# Side-chain replacements in a minibinder against a lipocalin-like protein

The target is a lipocalin-like protein, or possibly one domain of it. Its binding site combines strands and loops, presenting hydrophobic, polar and acidic side chains to a helical minibinder of 93 residues.

Target sequence: MKNLLYIFAFALISCASSQINKIDNSDIVGTWNWTNTDGGFGNHIHKTPETLNKKIQLTLLKNYQFSISENGTLVSKGTYTLEMKKAIYSNKQERFIQLSDDQQLSGIVLSGIIRLVKPNTLEISDNNYDGLGSRFVKLN

Starting binder sequence: SLAERIREMREFLRAALPRARAAFQASRAAPDAGSFEGQARIQAQRQMIQLLENMIHFLEVVLPVVERGEPISPEEQEALGRVVAFYEAIRAQ

This is the structural model for those sequences.
């Protein structure tokens, strides 16, 4: 009877170590409407759904899958990864997202530094001097 | 002149862009494209293409201003300095 308790405790310790390498994604899960892209050298680039004549949605799932729709039509899907990298402009560790199958959408940053600037506002920005940043608002 | 310098950089970067795009497409078609290293290379190449496009766009915006002999803003002067530094670095290779 008592020996069963020690075996159970040992098994729990072994299971905990497999979770260490995943970066938490709970804050970015959802469907996100692209609202704007800004930046570039001289801050000359300003793109919106109106200027590109495109409505872009990014869906990020808890299981590290993504999809992208353009005007309601699925145009890309796959997996995404998160990792901590040093950002070149801040010199501090930042969370980076990388999509596995990124249909390059001109004027929209879909891989780079990812953070919530407000609870319902997501920002993805590239890690370049004078780079672009794209903002997304959570679909209610 | 500054305008001649800007035209020189613009043309060099414009010539670099199709080579960067070709390398990106080759990496996407490679047998290791699905690997971690292959995806990291593809992402770095995508970032390079975006950087080249952004610098070309910047030079296209400021060139007419400089050609008219008009001043560019302090922010544009600093950005131009970073474009020059990048241009000098890749030309030296």
């Amino acid at each position: 009877m008592k020996n069963l308790l020690y075996i159970f405790a040992f098994a729990l310790i072994s299971c905990a170590s497999s979770q260490i390498n995943k970066i938490d994604n709970s804050d970015i899960v959802g469907t996100w409407n692209w609202t704007n892209t800004d930046g570039g050298f001289g801050n000359h680039i300003h793109k919106t759904p109106e200027t590109l004549n495109k409505k872009i949605q990014l869906t990020l799932l808890k299981n590290y899958q993504f999809s992208i729709s353009e005007n309601g039509t699925l145009v890309s899907k796959g997996t995404y990864t998160l990792e901590m990298k040093k950002a070149i402009y801040s010199n501090k560790q930042e969370r980076f997202i990388q999509l596995s199958d990124d249909q390059q959408l001109s004027g929209i940053v879909l891989s780079g530094i990812i953070r919530l600037v407000k609870p319902n506002t997501l920002e993805i920005s590239d890690n370049n001097y004078d780079g672009l940043g794209s903002r997304f608002v959570k679909l209610n | 002149s500054l305008a001649e310098r800007i035209r020189e950089m613009r043309e060099f970067l414009r010539a670099a862009l199709p080579r960067a795009r070709a390398a990106f497409q080759a990496s996407r078609a490679a047998p290791d494209a699905g690997s971690f290293e292959g995806q990291a290379r593809i992402q770095a190449q995508r970032q390079m293409i975006q950087l080249l496009e952004n610098m070309i766009h910047f030079l296209e915006v400021v060139l007419p201003v400089v050609e008219r002999g008009e001043p560019i803003s302090p922010e544009e002067q600093e950005a131009l300095g970073r474009v020059v530094a990048f241009y000098e670095a890749i030309r030296a290779q």

The binder's second and third helices meet a target loop running from Phe41 to Ile45, along with target Gln98, Asp102, Asp130 and Leu132. All structures and binding outcomes here are computational estimates, and none has been measured. Each round modifies the current lead, meaning the best design so far, and is compared with it.

## Round 1: Arg46Val

With Arg46Val in helix 2, predicted affinity falls sharply. Binder Arg46 rests against target Asp102 and forms a salt bridge, a pairing of opposite charges. Valine is short and neutral, so losing that bridge is a plausible cause, although the variant cannot be placed reliably on the target. The starting design remains the current lead.

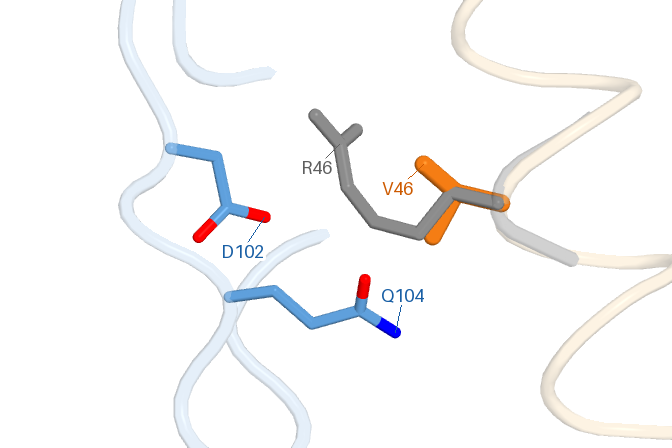
Arg46Val is overlaid on the earlier design's pose, with the old side chain gray, the new one orange, and target Asp102 and Gln104 blue. Here and below, any dashes link polar atoms that lie close in one sampled model; the discussion ignores those that don't recur across predictions.

## Round 2: Gln47Arg and Glu88Arg

Together, Gln47Arg in helix 2 and Glu88Arg in helix 3 are expected to hurt badly, and neither is kept. Binder Gln47 only grazes target Asn128, while Glu88 has no consistent partner on the target. The variant has no dependable modelled position, and the sparse original contacts do not explain the loss.

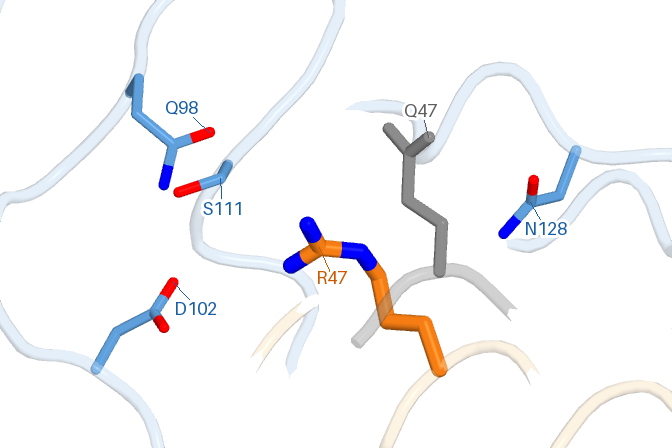
Gln47Arg is shown with target Gln98, Asp102, Ser111 and Asn128.

## Round 3: Gln39Ser

The Gln39Ser variant, altered in helix 2, is predicted to bind better and becomes the current lead. The glutamine brushes target Ser100, whereas serine makes no lasting contact. Trimming a flexible side chain that contributes little may ease the fit, but no new interaction accounts for the gain.

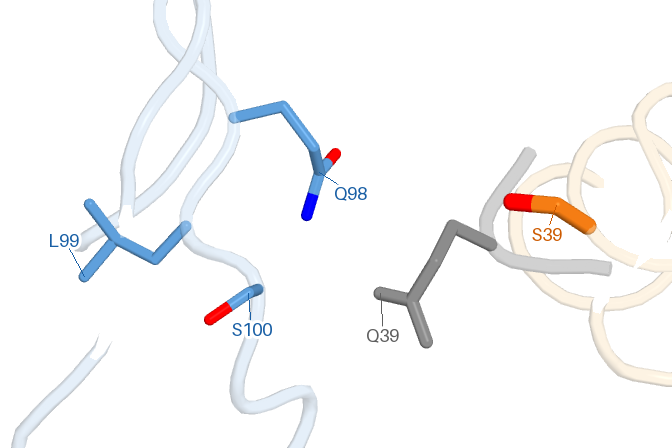
Gln39Ser appears alongside target Gln98, Leu99 and Ser100.

## Round 4: Gln47Leu and Ala79Lys

Combining Gln47Leu with Ala79Lys in helix 3 lowers predicted affinity steeply, so both are dropped. Binder Gln47 lightly touches target Asn127 and Asn128, and Ala79 sits against target Phe41. The variant's placement is uncertain. A long, charged lysine may fit poorly beside that ring, but losing the polar glutamine could also matter.

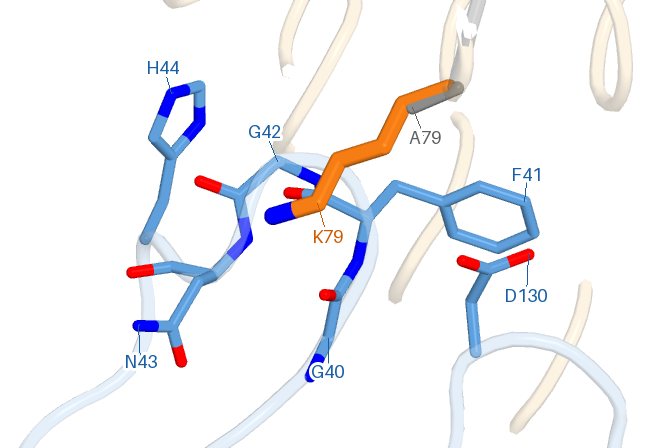
Ala79Lys is superimposed on the earlier design's pose, with target Gly40 through His44 and Asp130.

## Round 5: Met55Trp

Met55Trp, in helix 2, underperforms by a wide margin in silico and is set aside. Binder Met55 lies against target Phe41, and no convincing complex emerges with tryptophan. Methionine can bend around an aromatic ring, whereas the large, rigid tryptophan probably crowds it.

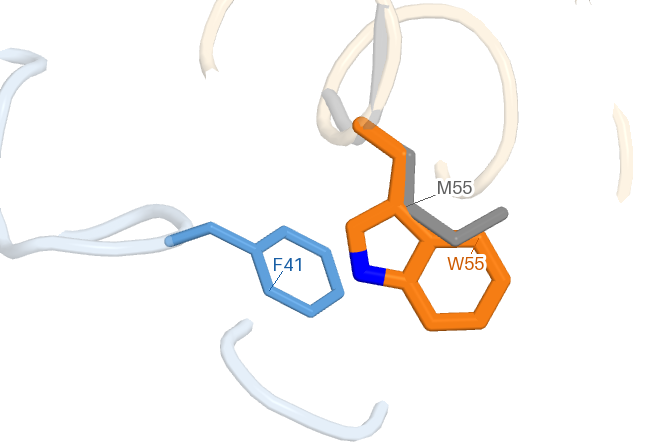
Met55Trp is laid over the earlier design's pose beside target Phe41.

## Round 6: His57Ser and Phe58Val

A binder carrying His57Ser and Phe58Val in helix 2 is predicted to bind far worse. Binder Phe58 covers target Phe41, Gly42 and His44, while His57 skims target His44 and Ile45. Shrinking both probably removes too much surface from this loop, though the variant gives no trustworthy arrangement to inspect. The current lead stands.

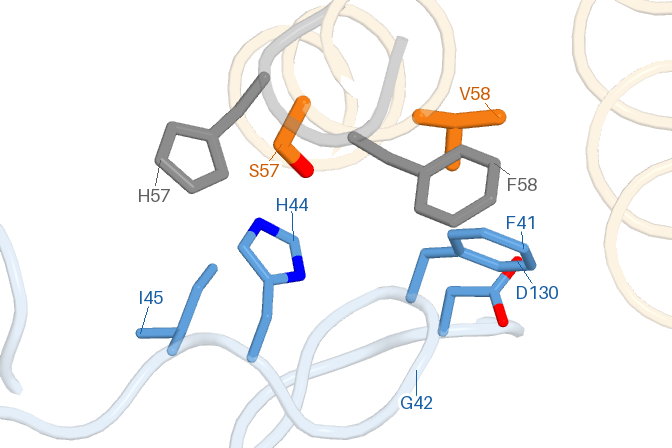
His57Ser and Phe58Val are drawn with target Phe41, Gly42, His44, Ile45 and Asp130.

## Round 7: Glu76Asp

Glu76Asp in helix 3 is expected to help, and it joins Ser39 in the current lead. Both acids lie against target His44 and hydrogen-bond to it, but aspartate is one carbon shorter. Elsewhere, binder Phe86 gains contact with target Phe41, and binder Phe58 leaves target Gly42. The shorter link may let helix 3 settle more favorably against the loop.

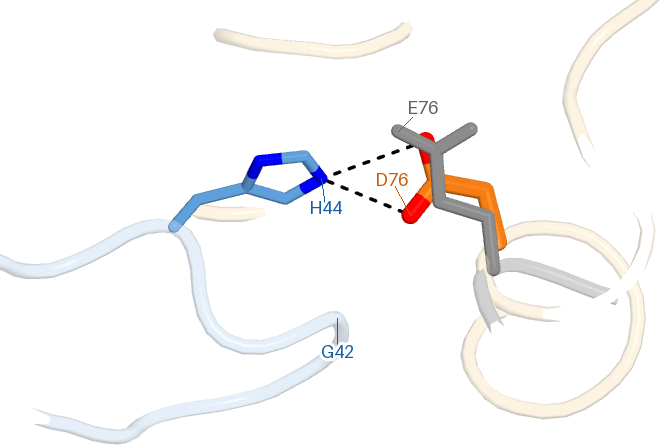
Glu76Asp is shown beside target Gly42 and His44.

## Round 8: Leu51Met and Phe86Ile

Leu51Met in helix 2 and Phe86Ile in helix 3 leave predicted affinity about the same and are not adopted. Both positions still touch target Phe41, suggesting some freedom in which hydrophobic shapes surround it. Isoleucine lacks the phenylalanine's contact with target Tyr129, and a backbone hydrogen bond from binder Gln47 to target Asn128 disappears, with no evident net cost.

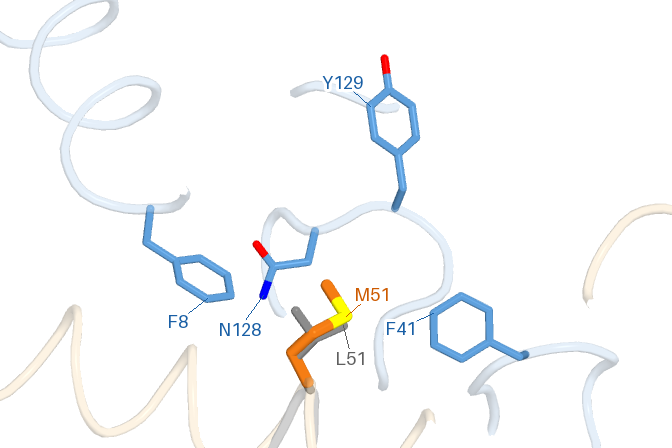
Leu51Met appears with target Phe8, Phe41, Asn128 and Tyr129, the old binder overlaid on the new pose.

## Round 9: Phe24Lys and Phe86His

With Phe24Lys in helix 1 and Phe86His in helix 3, predicted affinity rises, and both enter the current lead. Binder Phe24 scarcely reaches target Asp102, but lysine forms a salt bridge with it. Binder His86 keeps the contact with target Phe41 and gives up Tyr129, while binder Arg82 settles against target Tyr129 and Asp130. The backbone hydrogen bond from binder Gln47 to target Asn128 is lost. Better charge pairing is a reasonable explanation, but neither replacement can be credited alone.

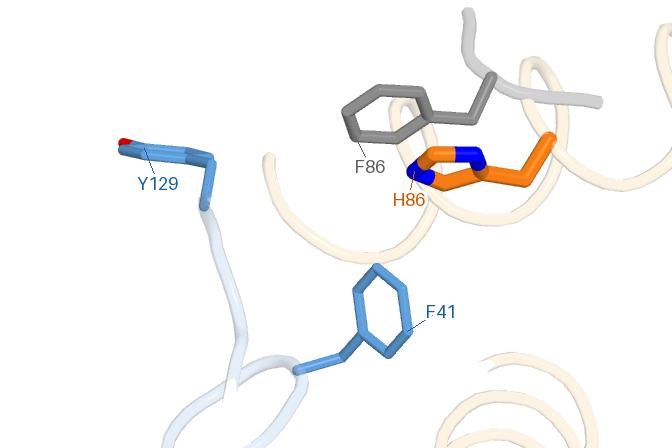
Phe86His is pictured with target Phe41 and Tyr129.

## Round 10: Arg28Met and Arg82Lys

The pairing of Arg28Met in helix 1 with Arg82Lys in helix 3 is expected to hurt and is not retained. Binder Arg28 forms salt bridges with target Asp101 and Asp102, whereas neutral methionine merely brushes Ser100 and Asp101. Binder Lys82 preserves the bridge to target Asp130 but shifts its packing from Tyr129 and Asp130 to Phe41.

Binder Arg46 gains contact with target Ser111, while binder Gln43 loses its hydrogen bond to target Gln98 and binder Asn54 leaves target Ile45. The missing charge may matter most, though the effects cannot be separated.

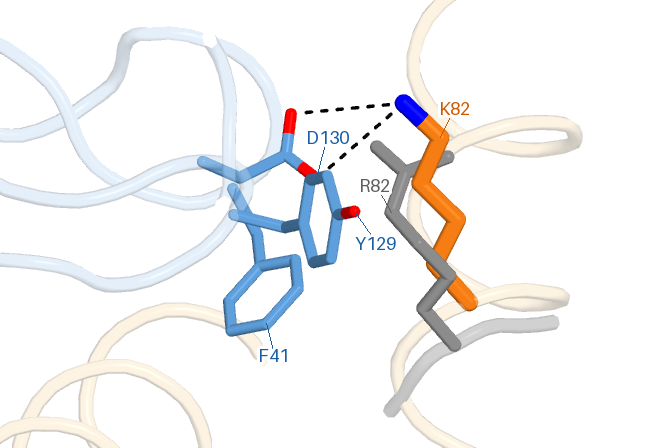
Arg82Lys is shown among target Phe41, Tyr129 and Asp130.

## Round 11: Ala79Tyr

Ala79Tyr underperforms in silico, so alanine stays. Tyrosine extends this position's reach from target Phe41 to Gly42 and Asp130. Binder Asn54 also gains a hydrogen bond to the target Asp130 backbone. However, binder Arg82 trades its packing against target Tyr129 and Asp130 for Phe41, and binder Gln43 loses its hydrogen bond to target Gln98. The bulky ring seems to disturb more than it adds.

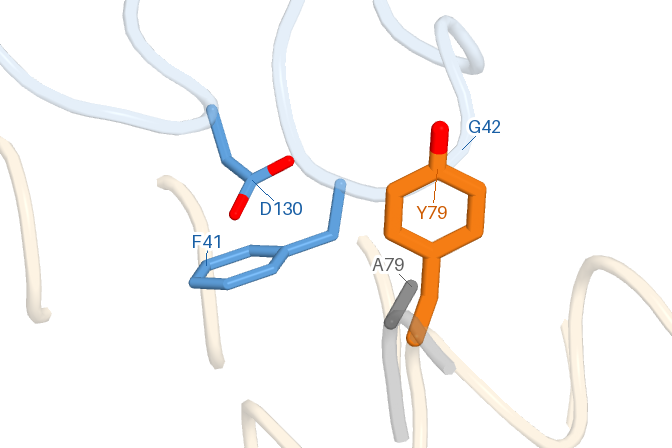
Ala79Tyr is drawn with target Phe41, Gly42 and Asp130.

## Round 12: Ala79Ser

The Ala79Ser variant is predicted to bind about as well as the current lead, which stays unchanged. Serine keeps alanine's contact with target Phe41 and adds a hydrogen bond to the Gly42 backbone. That bond may only repay the cost of taking the hydroxyl out of water. Alongside the lysine and tyrosine variants, this suggests that small size matters here.

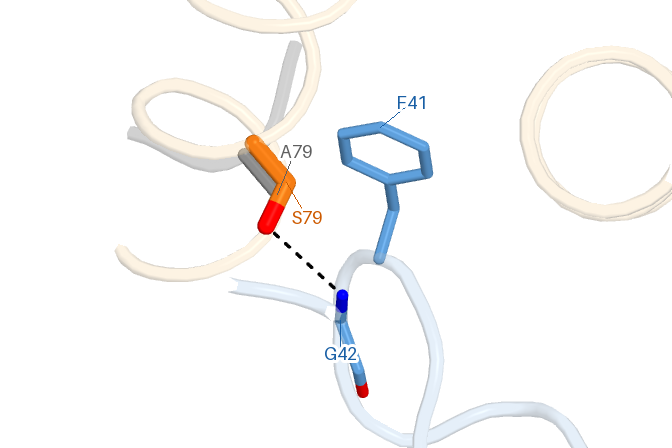
Ala79Ser appears next to target Phe41 and Gly42.

## Round 13: Phe58Leu and Glu88Arg

Phe58Leu with Glu88Arg makes little difference in silico, and neither is carried forward. Leucine retains target Phe41 but loses His44, and binder position 88 still has no steady target contact. New interactions may compensate: binder Lys24 hydrogen-bonds to the target Asp102 backbone, and binder Ile49 and Arg82 meet target Gln104 and Phe41, respectively. Tolerance of Arg88 here points toward Gln47Arg as the problem in round 2, without proving it.

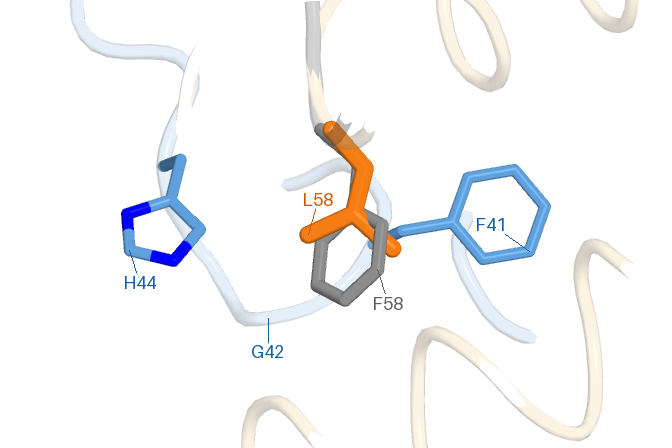
Phe58Leu is shown with target Phe41, Gly42 and His44.

## Round 14: Asn54Ala

Asn54Ala in helix 2 brings a large fall in predicted affinity and is discarded. Binder Asn54 nestles among target Phe41, Ile45 and Leu132, while alanine reaches only Phe41. Although polar, asparagine appears valuable for its shape, filling the space between a target loop and a strand.

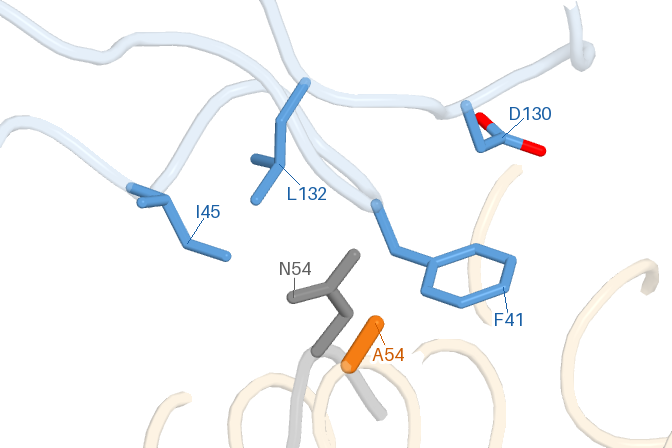
Asn54Ala is pictured amid target Phe41, Ile45, Asp130 and Leu132.

## Round 15: His57Tyr and Asp76Thr

With His57Tyr and Asp76Thr, the design is predicted to bind worse, leaving the current lead in place. Tyrosine still touches target His44 and Ile45 and adds Lys47, but lacks histidine's hydrogen bond to the His44 backbone. Threonine keeps a hydrogen bond to target His44 without aspartate's packing, and binder Asn54 loses target Ile45. A looser fit around this loop could stem from either replacement.

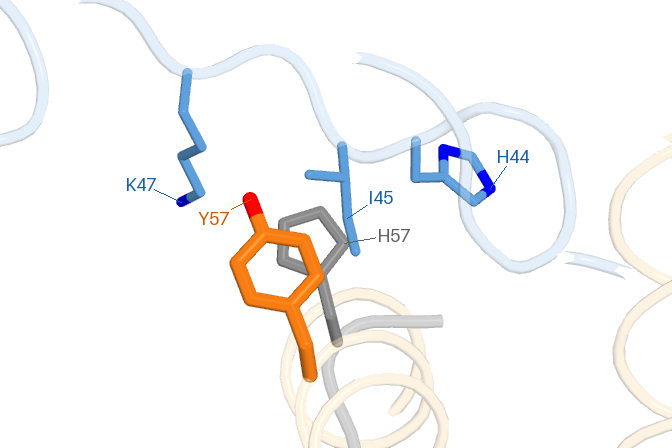
His57Tyr is drawn beside target His44, Ile45 and Lys47.

## Round 16: Phe58Glu

Phe58Glu is expected to hurt and is not kept. Glutamate still touches target Phe41 and exchanges packing against His44 for a hydrogen bond. Binder Asp76 also loses its packing against target His44, while binder Arg82 gains contact with Phe41. Placing a charge beside a hydrophobic ring probably costs more than the new bond returns.

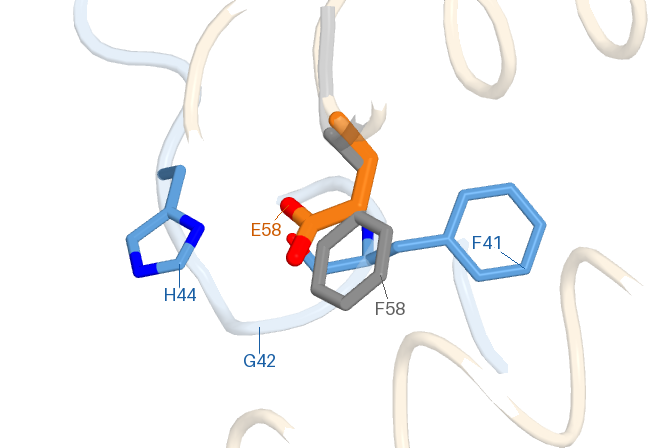
Phe58Glu appears with target Phe41, Gly42 and His44.

## Round 17: Gln43Arg

After Gln43Arg in helix 2, predicted affinity is essentially level, so glutamine stays. Arginine rests against target Gln98 without glutamine's hydrogen bond, and binder Lys24 loses its salt bridge to target Asp102. The contacts do not reveal what offsets these losses.

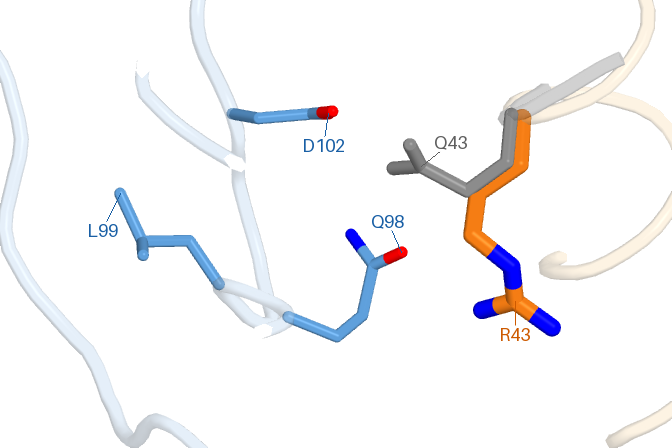
Gln43Arg is shown near target Gln98, Leu99 and Asp102.

## The design with Phe24Lys, Gln39Ser, Glu76Asp and Phe86His

The best design overall is the one from round 9. It is predicted to bind far better than the starting binder, and its interface is modelled with confidence.

Final binder sequence: SLAERIREMREFLRAALPRARAAKQASRAAPDAGSFEGSARIQAQRQMIQLLENMIHFLEVVLPVVERGEPISPEDQEALGRVVAHYEAIRAQ

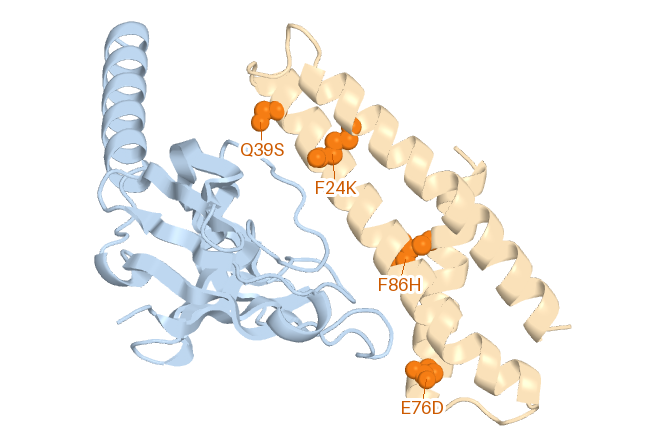
The whole final complex shows the target in pale blue and the binder in pale orange, with side chains that differ from the start as orange spheres.

## What this target wants from a binder

The predictions favor a close fit around target Phe41, supplied by binder Leu51, Asn54, Met55, Phe58, Ala79, Val83 and His86. Within that group they prefer asparagine at 54, flexible methionine at 55, a sizeable hydrophobic residue at 58 and a small one at 79. Next to it, binder His57 and Asp76 combine packing with hydrogen bonds to target His44.

They also favor positive side chains facing the target's acids: binder Lys24 and Arg28 toward the loop carrying Asp101 and Asp102, and binder Arg82 toward Asp130, although this evidence comes from paired replacements. Binder Arg46 and probably Gln47 are worth preserving, and serine is preferred over glutamine at 39.

The modelled results argue against large rings at binder positions 55 and 79, an acid at 58, and trimming Arg46, Asn54, or His57 and Phe58 together. They favor judging each new contact by what it displaces nearby, since an extra hydrogen bond or a larger side chain does not reliably raise predicted affinity.